# Mutating a nanobody against an HPP family protein

The target is an HPP family protein from Alcanivoracaceae: MKRIPAISALMTPFPWHLEASGTVAQARTLMMRQGIHHLPVTDSEHQVIGLVTLAALPDTPDALVDWVETVPCVDAHMRADQVLEMMAESHQSVVVIVHHDRLAGIFTWTDVCERFADHLREPFLPPDGDDAA

The starting nanobody, numbered sequentially along its chain: QVQLQESGGGLVQAGGSLRLSCAASGTIFSIIYSGWYRQAPGKEREFVATIGRDGDTLYADSVKGRFTISRDNAKNTVYLQMNSLKPEDTAVYYCAVDLNEEDDNPVMAGYWGQGTQVTVSS

The two are predicted to dock like this:
């Protein structure tokens, strides 16, 4: 029987993130250095508070917590097709993945595009759809 | 810089035990959140266990009751005690940590070990 994978199989696991006690400058520096556009923000117990997006963050000395946006969170065991459907229906370009309310991963429209491109190439050449480290 | 060194893997018979260690070194004020993940050949990476700031733990259902995560903050080391091992526990085990390097700096994440092989023979 063909199984639809859980979102944990497709997500970027244990992503770069920052505690809410940080600053916008720290978040921008981390995102630019690591080449990422979305950064989960957590409390001191690794629970997700929300997300910041690099394009939306000005160059400012402000506290990071003032710029955090609410983000959809889904459980790591949720079926990937259900997550994709939710993202499409709600026009969400990013979801944060949690396991028992703690940060587990991130999944973005960029991930969708990369996975689909790899899928289209699979019969011809070895695809590269590996997770980020 | 921060480096993670994993140890304790190896070959063990079903029903046996292993204790994995993950020692963090470098510029570390404290380790805040730590976890173990595993990947078997041809399988997806799987969450195993985590331990948080206050010592609270979380386990995957497949290992609950058999594995125990713990830490020694004085040594910046995280442990995974694996008892009653089964062949399906065979995998490369990776440790991951969140830490801060200075007292009042925000937690920085993304530090991973290189992995240690655990092989459970039947």
């Amino acid at each position: 029987m063909k199984r639809i994978p859980a979102i944990s199989a497709l997500m970027t696991p244990f992503p770069w993130h920052l505690e809410a006690s940080g600053t916008v400058a720290q978040a921008r520096t981390l995102m630019m250095r690591q080449g990422i556009h979305h950064l989960p923000v957590t409390d001191s117990e690794h629970q997700v508070i929300g997300l910041v997006t690099l394009a939306a963050l000005p160059d400012t000395p402000d506290a990071l917590v003032d710029w955090v946006e609410t983000v959809p969170c889904v459980d790591a065991h949720m079926r990937a097709d259900q997550v994709l459907e939710m993202m499409a229906e709600s026009h969400q370009s990013v979801v944060v993945i949690v396991h028992h309310d703690r940060l587990a991963g991130i999944f973005t429209w960029t991930d969708v595009c990369e996975r689909f491109a790899d899928h289209l190439r699979e019969p011809f050449l070895p695809p590269d759809g590996d997770d980020a480290a | 810089q921060v480096q993670l060194q994993e140890s304790g893997g190896g070959l063990v018979q079903a029903g046996g035990s292993l204790r994995l260690s993950c020692a963090a070194s470098g510029t570390i004020f404290s380790i805040i959140y730590s976890g173990w993940y595993r990947q078997a050949p041809g399988k997806e990476r799987e969450f195993v266990a985590t331990i948080g700031r206050d010592g609270d733990t979380l386990y995957a259902d497949s290992v609950k009751g058999r594995f125990t995560i713990s830490r020694d903050n004085a040594k910046n080391t995280v442990y995974l005690q694996m008892n009653s091992l089964k062949p399906e526990d065979t995998a490369v085990y990776y440790c991951a940590v969140d830490l801060n390097e200075e007292d009042d700096n925000p937690v920085m994440a993304g530090y991973w070990g290189q992995g240690t092989q655990v092989t459970v023979s039947s």

All structures and binding outcomes here are computed predictions, not measurements.

1. Hypothetically, would mutating the binder's Arg53 to Ile and Leu58 to His, both in CDR2, make predicted binding worse or better? Worse. In the incumbent, the best design so far, Arg53 forms a salt bridge with target Glu19 and a hydrogen bond to target Ser44's backbone, while Leu58 packs against target His99 and His100. Isoleucine can make neither polar interaction, but the variant cannot be placed reliably and either mutation could be responsible.

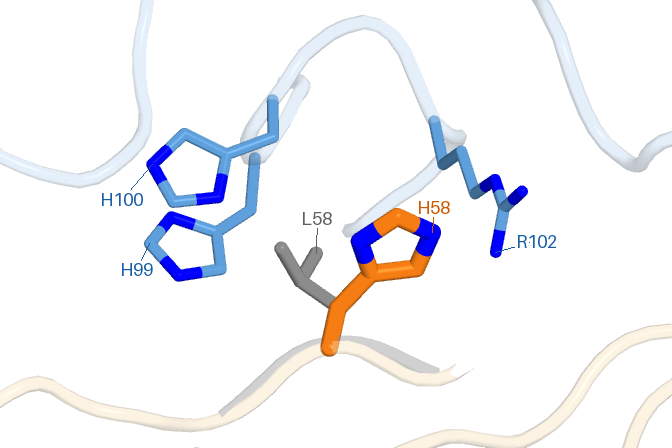
Leu58 to His, overlaid on the incumbent's pose near target His99, His100 and Arg102, with the old side chain gray, the new orange and target residues blue. Here and below, any dashes link polar atoms that lie close in one sampled model; the text counts only contacts that most of the models share.

2. Is the Tyr33 to Ile variant expected to keep, gain or lose binding? Likely to lose binding. This CDR1 tyrosine lies against target Phe14, His46 and Arg102. Isoleucine branches close to the backbone and may fit that space awkwardly, though no dependable pose emerges to show it.

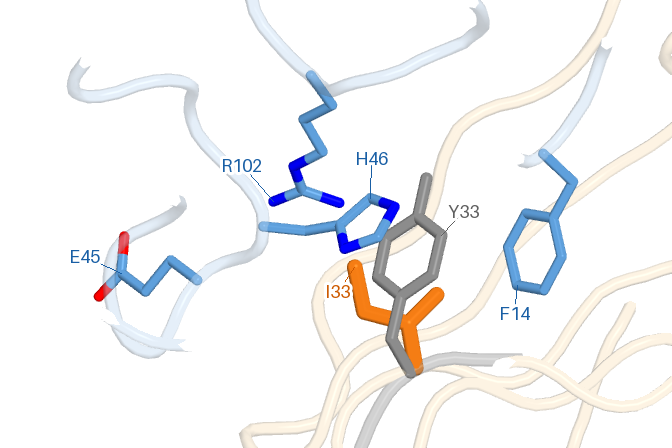
Tyr33 to Ile, overlaid on the incumbent's pose near target Phe14, His46 and Arg102.

3. Is predicted binding gained or reduced with Pro106 to Asn and Gly110 to Ser? Reduced, and the binder's position becomes uncertain. In CDR3, Pro106 rests on target Leu18, Gly22 and Gln26, while Gly110 grazes target Phe14 and Trp16. Polar replacements may suit these partly nonpolar surfaces poorly, and losing proline could loosen the loop.

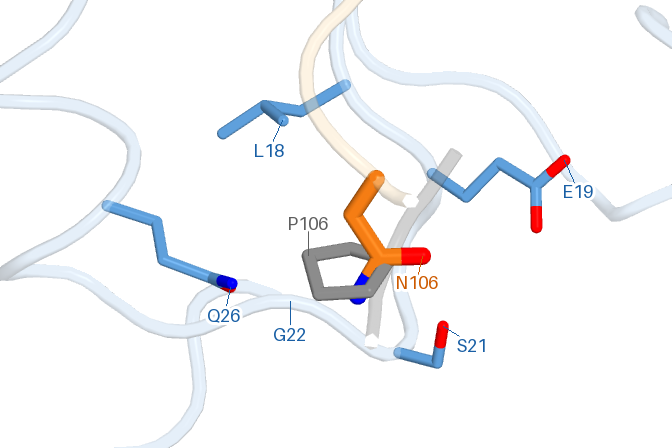
Pro106 to Asn beside target Leu18, Gly22 and Gln26.

4. Would Tyr33 to Glu with Asn105 to Gly make modelled binding worse or better? Neither, so the incumbent stays. Glu33 retains packing on target Phe14 but gives up His46 and Arg102. Position 105 in CDR3 has no lasting contact either way. The pose shifts, moving binder Leu58 from target His100 to His77 and separating binder Asp54 from the like-charged target Glu45. Such trades may offset the losses; a ring at 33 appears dispensable here.

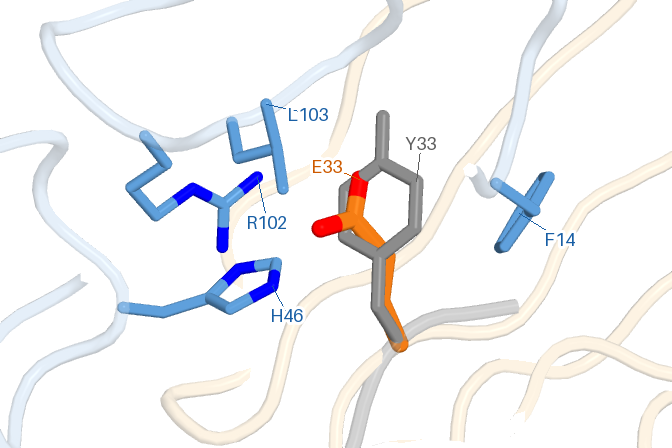
Tyr33 to Glu near target Phe14, His46 and Arg102, with the old binder overlaid on the new pose.

5. Should we expect Val97 to Tyr to keep, gain or lose binding? It is likely to lose binding. This CDR3 valine only brushes target Phe14. A much larger ring might crowd the interface or disturb the loop's base, but with no reliable pose the cause remains open.

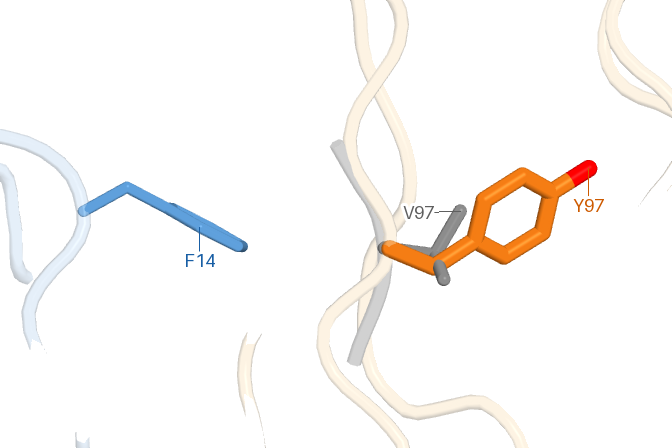
Val97 to Tyr, overlaid on the incumbent's pose near target Phe14.

6. Is computed binding gained or reduced with Thr50 to Ile and Leu58 to Phe? Reduced, with no convincing placement. Thr50 in CDR2 has no steady target contact, whereas Leu58 meets target His99 and His100. Both replacements are hydrophobic and bulkier, so shape may be the difficulty at either position.

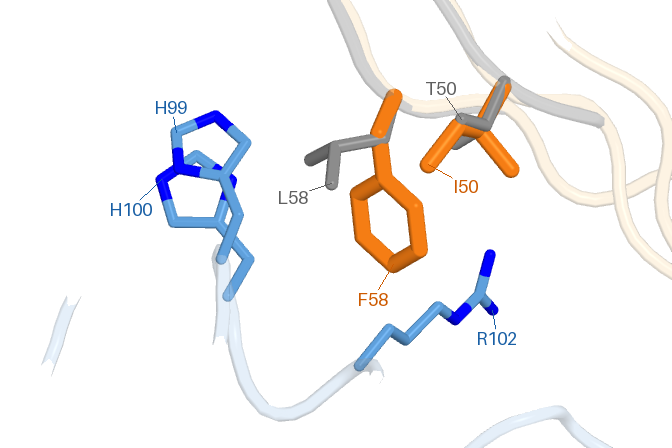
Leu58 to Phe and Thr50 to Ile, overlaid on the incumbent's pose near target His99 and His100.

7. Hypothetically, would Gly110 to Ile make predicted binding worse or better? Neither, and it is not carried forward. Isoleucine packs against target Phe14 and Trp16, which glycine hardly reaches. However, the pose shifts: binder Asp56 loses its salt bridge to target Arg102, and binder Glu44 approaches the like-charged target Asp118. These costs plausibly cancel the added packing.

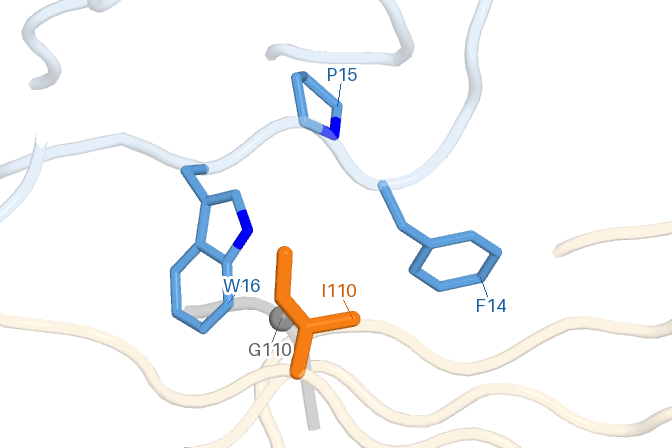
Gly110 to Ile beside target Phe14 and Trp16.

8. Is the variant with Leu58 to Lys and Pro106 to Glu expected to keep, gain or lose binding? Likely to lose binding, and its pose is unresolved. Charges replace the nonpolar residues that meet target His99 and His100, and target Leu18, Gly22 and Gln26, respectively. Lys58 might be repelled by target Arg102, or Glu106 by target Glu19.

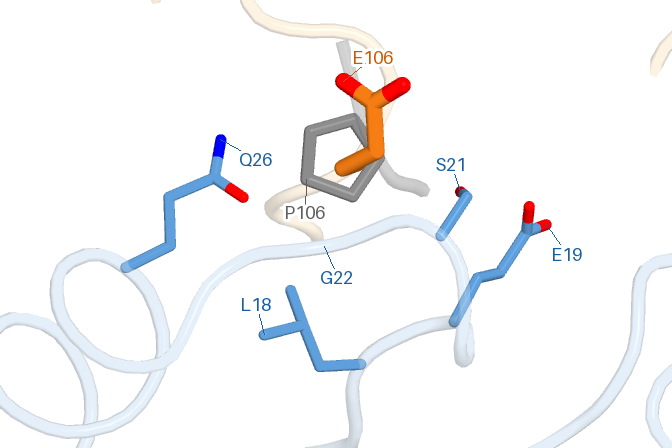
Pro106 to Glu beside target Leu18, Glu19 and Gln26.

9. Is predicted binding gained or reduced with Leu58 to Arg and Pro106 to Asp? Reduced, again without a trustworthy pose. The same packing sites receive the same charges in different shapes. The repeated result suggests that at least one site prefers a nonpolar side chain, without revealing which.

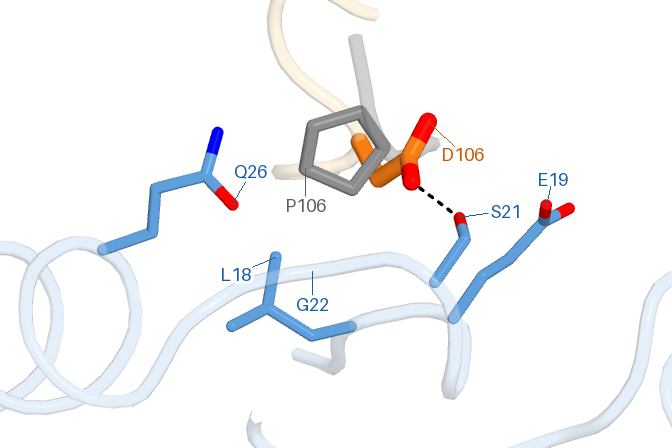
Pro106 to Asp beside target Leu18, Glu19 and Gln26.

10. Would Gly52 to Asp with Asp98 to Glu make modelled binding worse or better? Worse, and the arrangement of the complex is unclear. Gly52 in CDR2 has no stable contact. Asp98 in CDR3 packs on target Phe14 and hydrogen-bonds to target His17 and His46. Glutamate keeps the charge but may overshoot those partners; the extra acid at 52 could also be responsible.

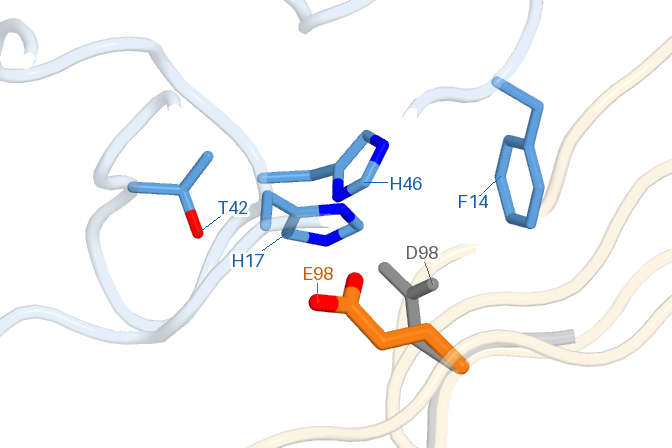
Asp98 to Glu, overlaid on the incumbent's pose near target Phe14, His17 and His46.

11. Are Val107 to Leu and Gly110 to Asp expected to keep, gain or lose binding? Likely to lose binding, with no firm placement. Val107 in CDR3 lightly touches target His17 and Leu18, and leucine changes its shape. Asp110 would put a charge beside target Phe14 and Trp16, where shedding water is probably costly.

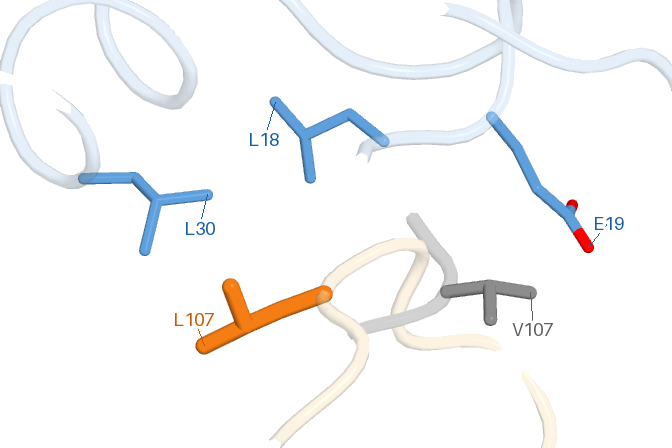
Val107 to Leu beside target Leu18, Glu19 and Leu30.

12. Is computed binding gained or reduced with Thr50 to Gly and Gly110 to Asp? Reduced, and the pose is uncertain. Thr50 has no steady contact to lose, so suspicion again falls on the charge beside target Phe14 and Trp16. Asp110 is not isolated, however, and glycine at 50 could destabilize the binder itself.

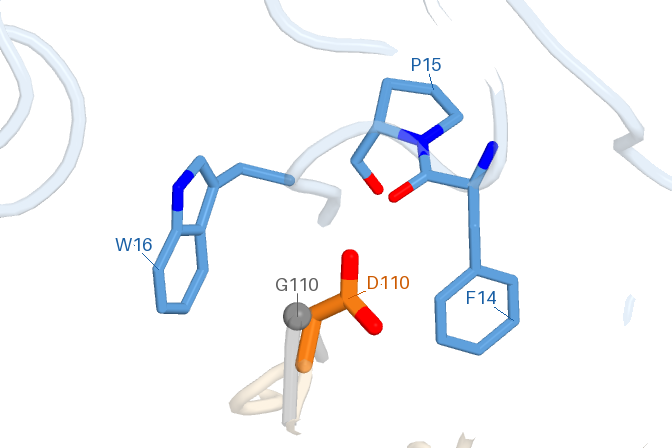
Gly110 to Asp, overlaid on the incumbent's pose near target Phe14 and Trp16.

13. Hypothetically, would Leu58 to His alone make predicted binding worse or better? Worse, with no reliable pose. Leucine's packing against target His99 and His100 is apparently hard to reproduce with a flat, polar ring. This mutation could account for the first variant's loss, leaving the importance of binder Arg53 unsettled.

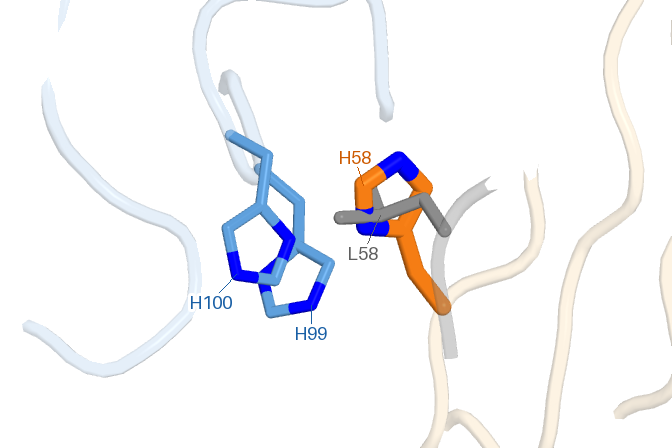
Leu58 to His beside target His99 and His100.

14. Should we expect Asp98 to Lys to keep, gain or lose binding? It is likely to lose binding, and no clear pose is found. Lysine is longer, oppositely charged and unable to accept hydrogen bonds from target His17 and His46. Together with the glutamate variant, this suggests that a short acceptor suits the spot beside target Phe14.

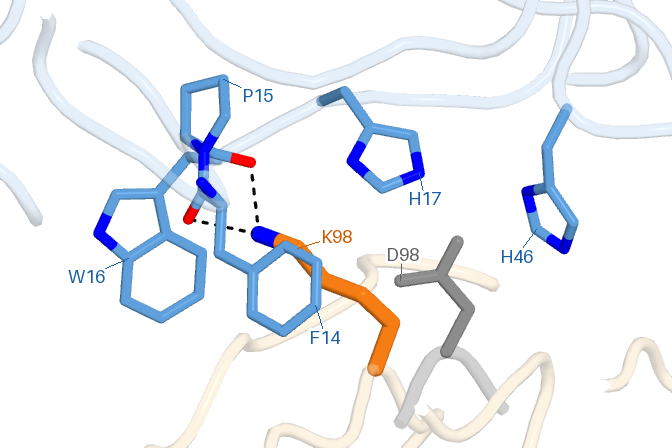
Asp98 to Lys beside target Phe14, His17 and His46.

15. Is predicted binding gained or reduced with Ile32 to Asn and Met108 to Trp? Gained, by a large margin, and this variant becomes the incumbent. Neither original residue holds a steady contact. Asn32 in CDR1 now packs against and hydrogen-bonds to target His46, which binder Tyr33 leaves. Trp108 in CDR3 covers target His17, Glu19 and His46, hydrogen-bonds to Glu19 and pairs backbone to backbone with His17. Its broad ring and NH donor seem well matched to this polar strand, though the mutations' separate contributions are unknown.

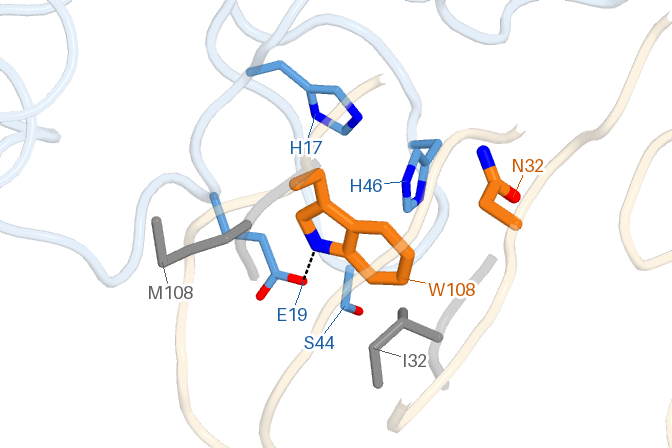
Met108 to Trp and Ile32 to Asn beside target His17, Glu19 and His46.

16. Would Gly110 to Pro make modelled binding worse or better? Better, so it joins Asn32 and Trp108 in the incumbent. Proline turns glancing contact with target Phe14 and Trp16 into packing. Binder Arg53 also gains a hydrogen bond to target His46, and binder Tyr33 trades target Phe14 for Arg102. Proline's compact ring may fit the aromatic surface while stiffening CDR3. Isoleucine was tried in a different background, so that comparison is imperfect.

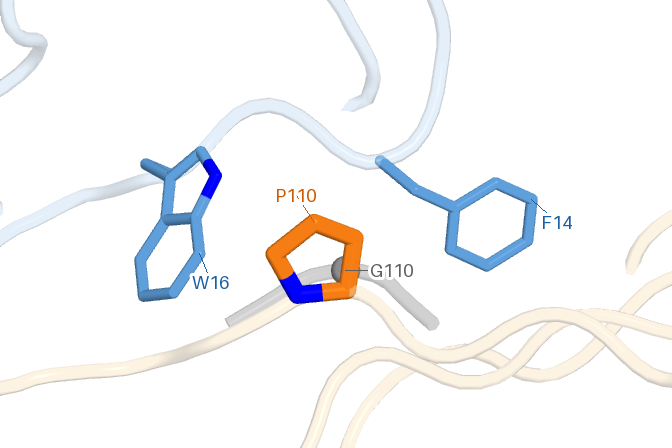
Gly110 to Pro beside target Phe14 and Trp16.

17. Is the variant with Phe29 to Lys and Gly52 to Tyr expected to keep, gain or lose binding? Likely to gain binding, and both mutations are kept. Position 29 in CDR1 has no steady contact before or after. Where glycine had none either, Tyr52 packs against target His99 and Arg102 and hydrogen-bonds to target Leu103's backbone. Binder Asp56 gains a hydrogen bond to target His100, and binder Tyr33 returns from Arg102 to Phe14. The contacts point toward Tyr52, although it is never tested alone.

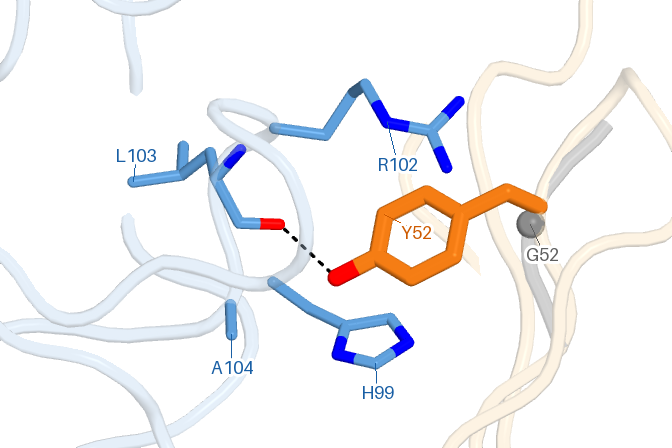
Gly52 to Tyr beside target His99, Arg102 and Leu103.

The best design overall carries Lys29, Asn32, Tyr52, Trp108 and Pro110. It has a confidently modelled interface and is predicted to bind far better than the start.

Its sequence: QVQLQESGGGLVQAGGSLRLSCAASGTIKSINYSGWYRQAPGKEREFVATIYRDGDTLYADSVKGRFTISRDNAKNTVYLQMNSLKPEDTAVYYCAVDLNEEDDNPVWAPYWGQGTQVTVSS

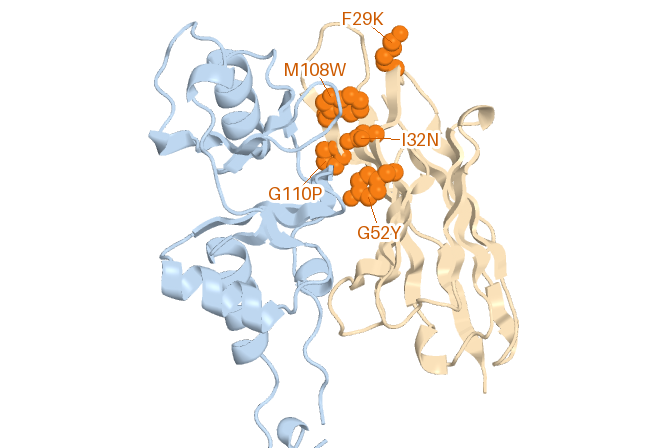
The final complex, with the target pale blue, the binder pale orange and side chains that differ from the start as orange spheres.

Against target Phe14 and Trp16, the predictions favor nonpolar packing: Pro110, alongside the binder's Tyr33, Ala96, Val107, Ala109 and framework Tyr37 and Trp112. Around target His17, Glu19 and His46, they favor side chains that both pack and hydrogen-bond: a short acid at 98 and the pairing of Trp108 with Asn32, with Pro106 resting on target Leu18. Around target His99 to Leu103, they favor an aromatic hydrogen-bond donor at 52 and leucine at 58, with binder Asp54 and Asp56 forming salt bridges to target Arg102.

The predictions argue against Ile33, Tyr97, His58 and Lys98, each tested alone. Paired mutations give weaker grounds for avoiding charge or bulk at 58, a longer acid at 98, and polar or charged residues at 106 and 110. Overall, they favor preserving the existing fit while adding contacts from positions that previously made little or none.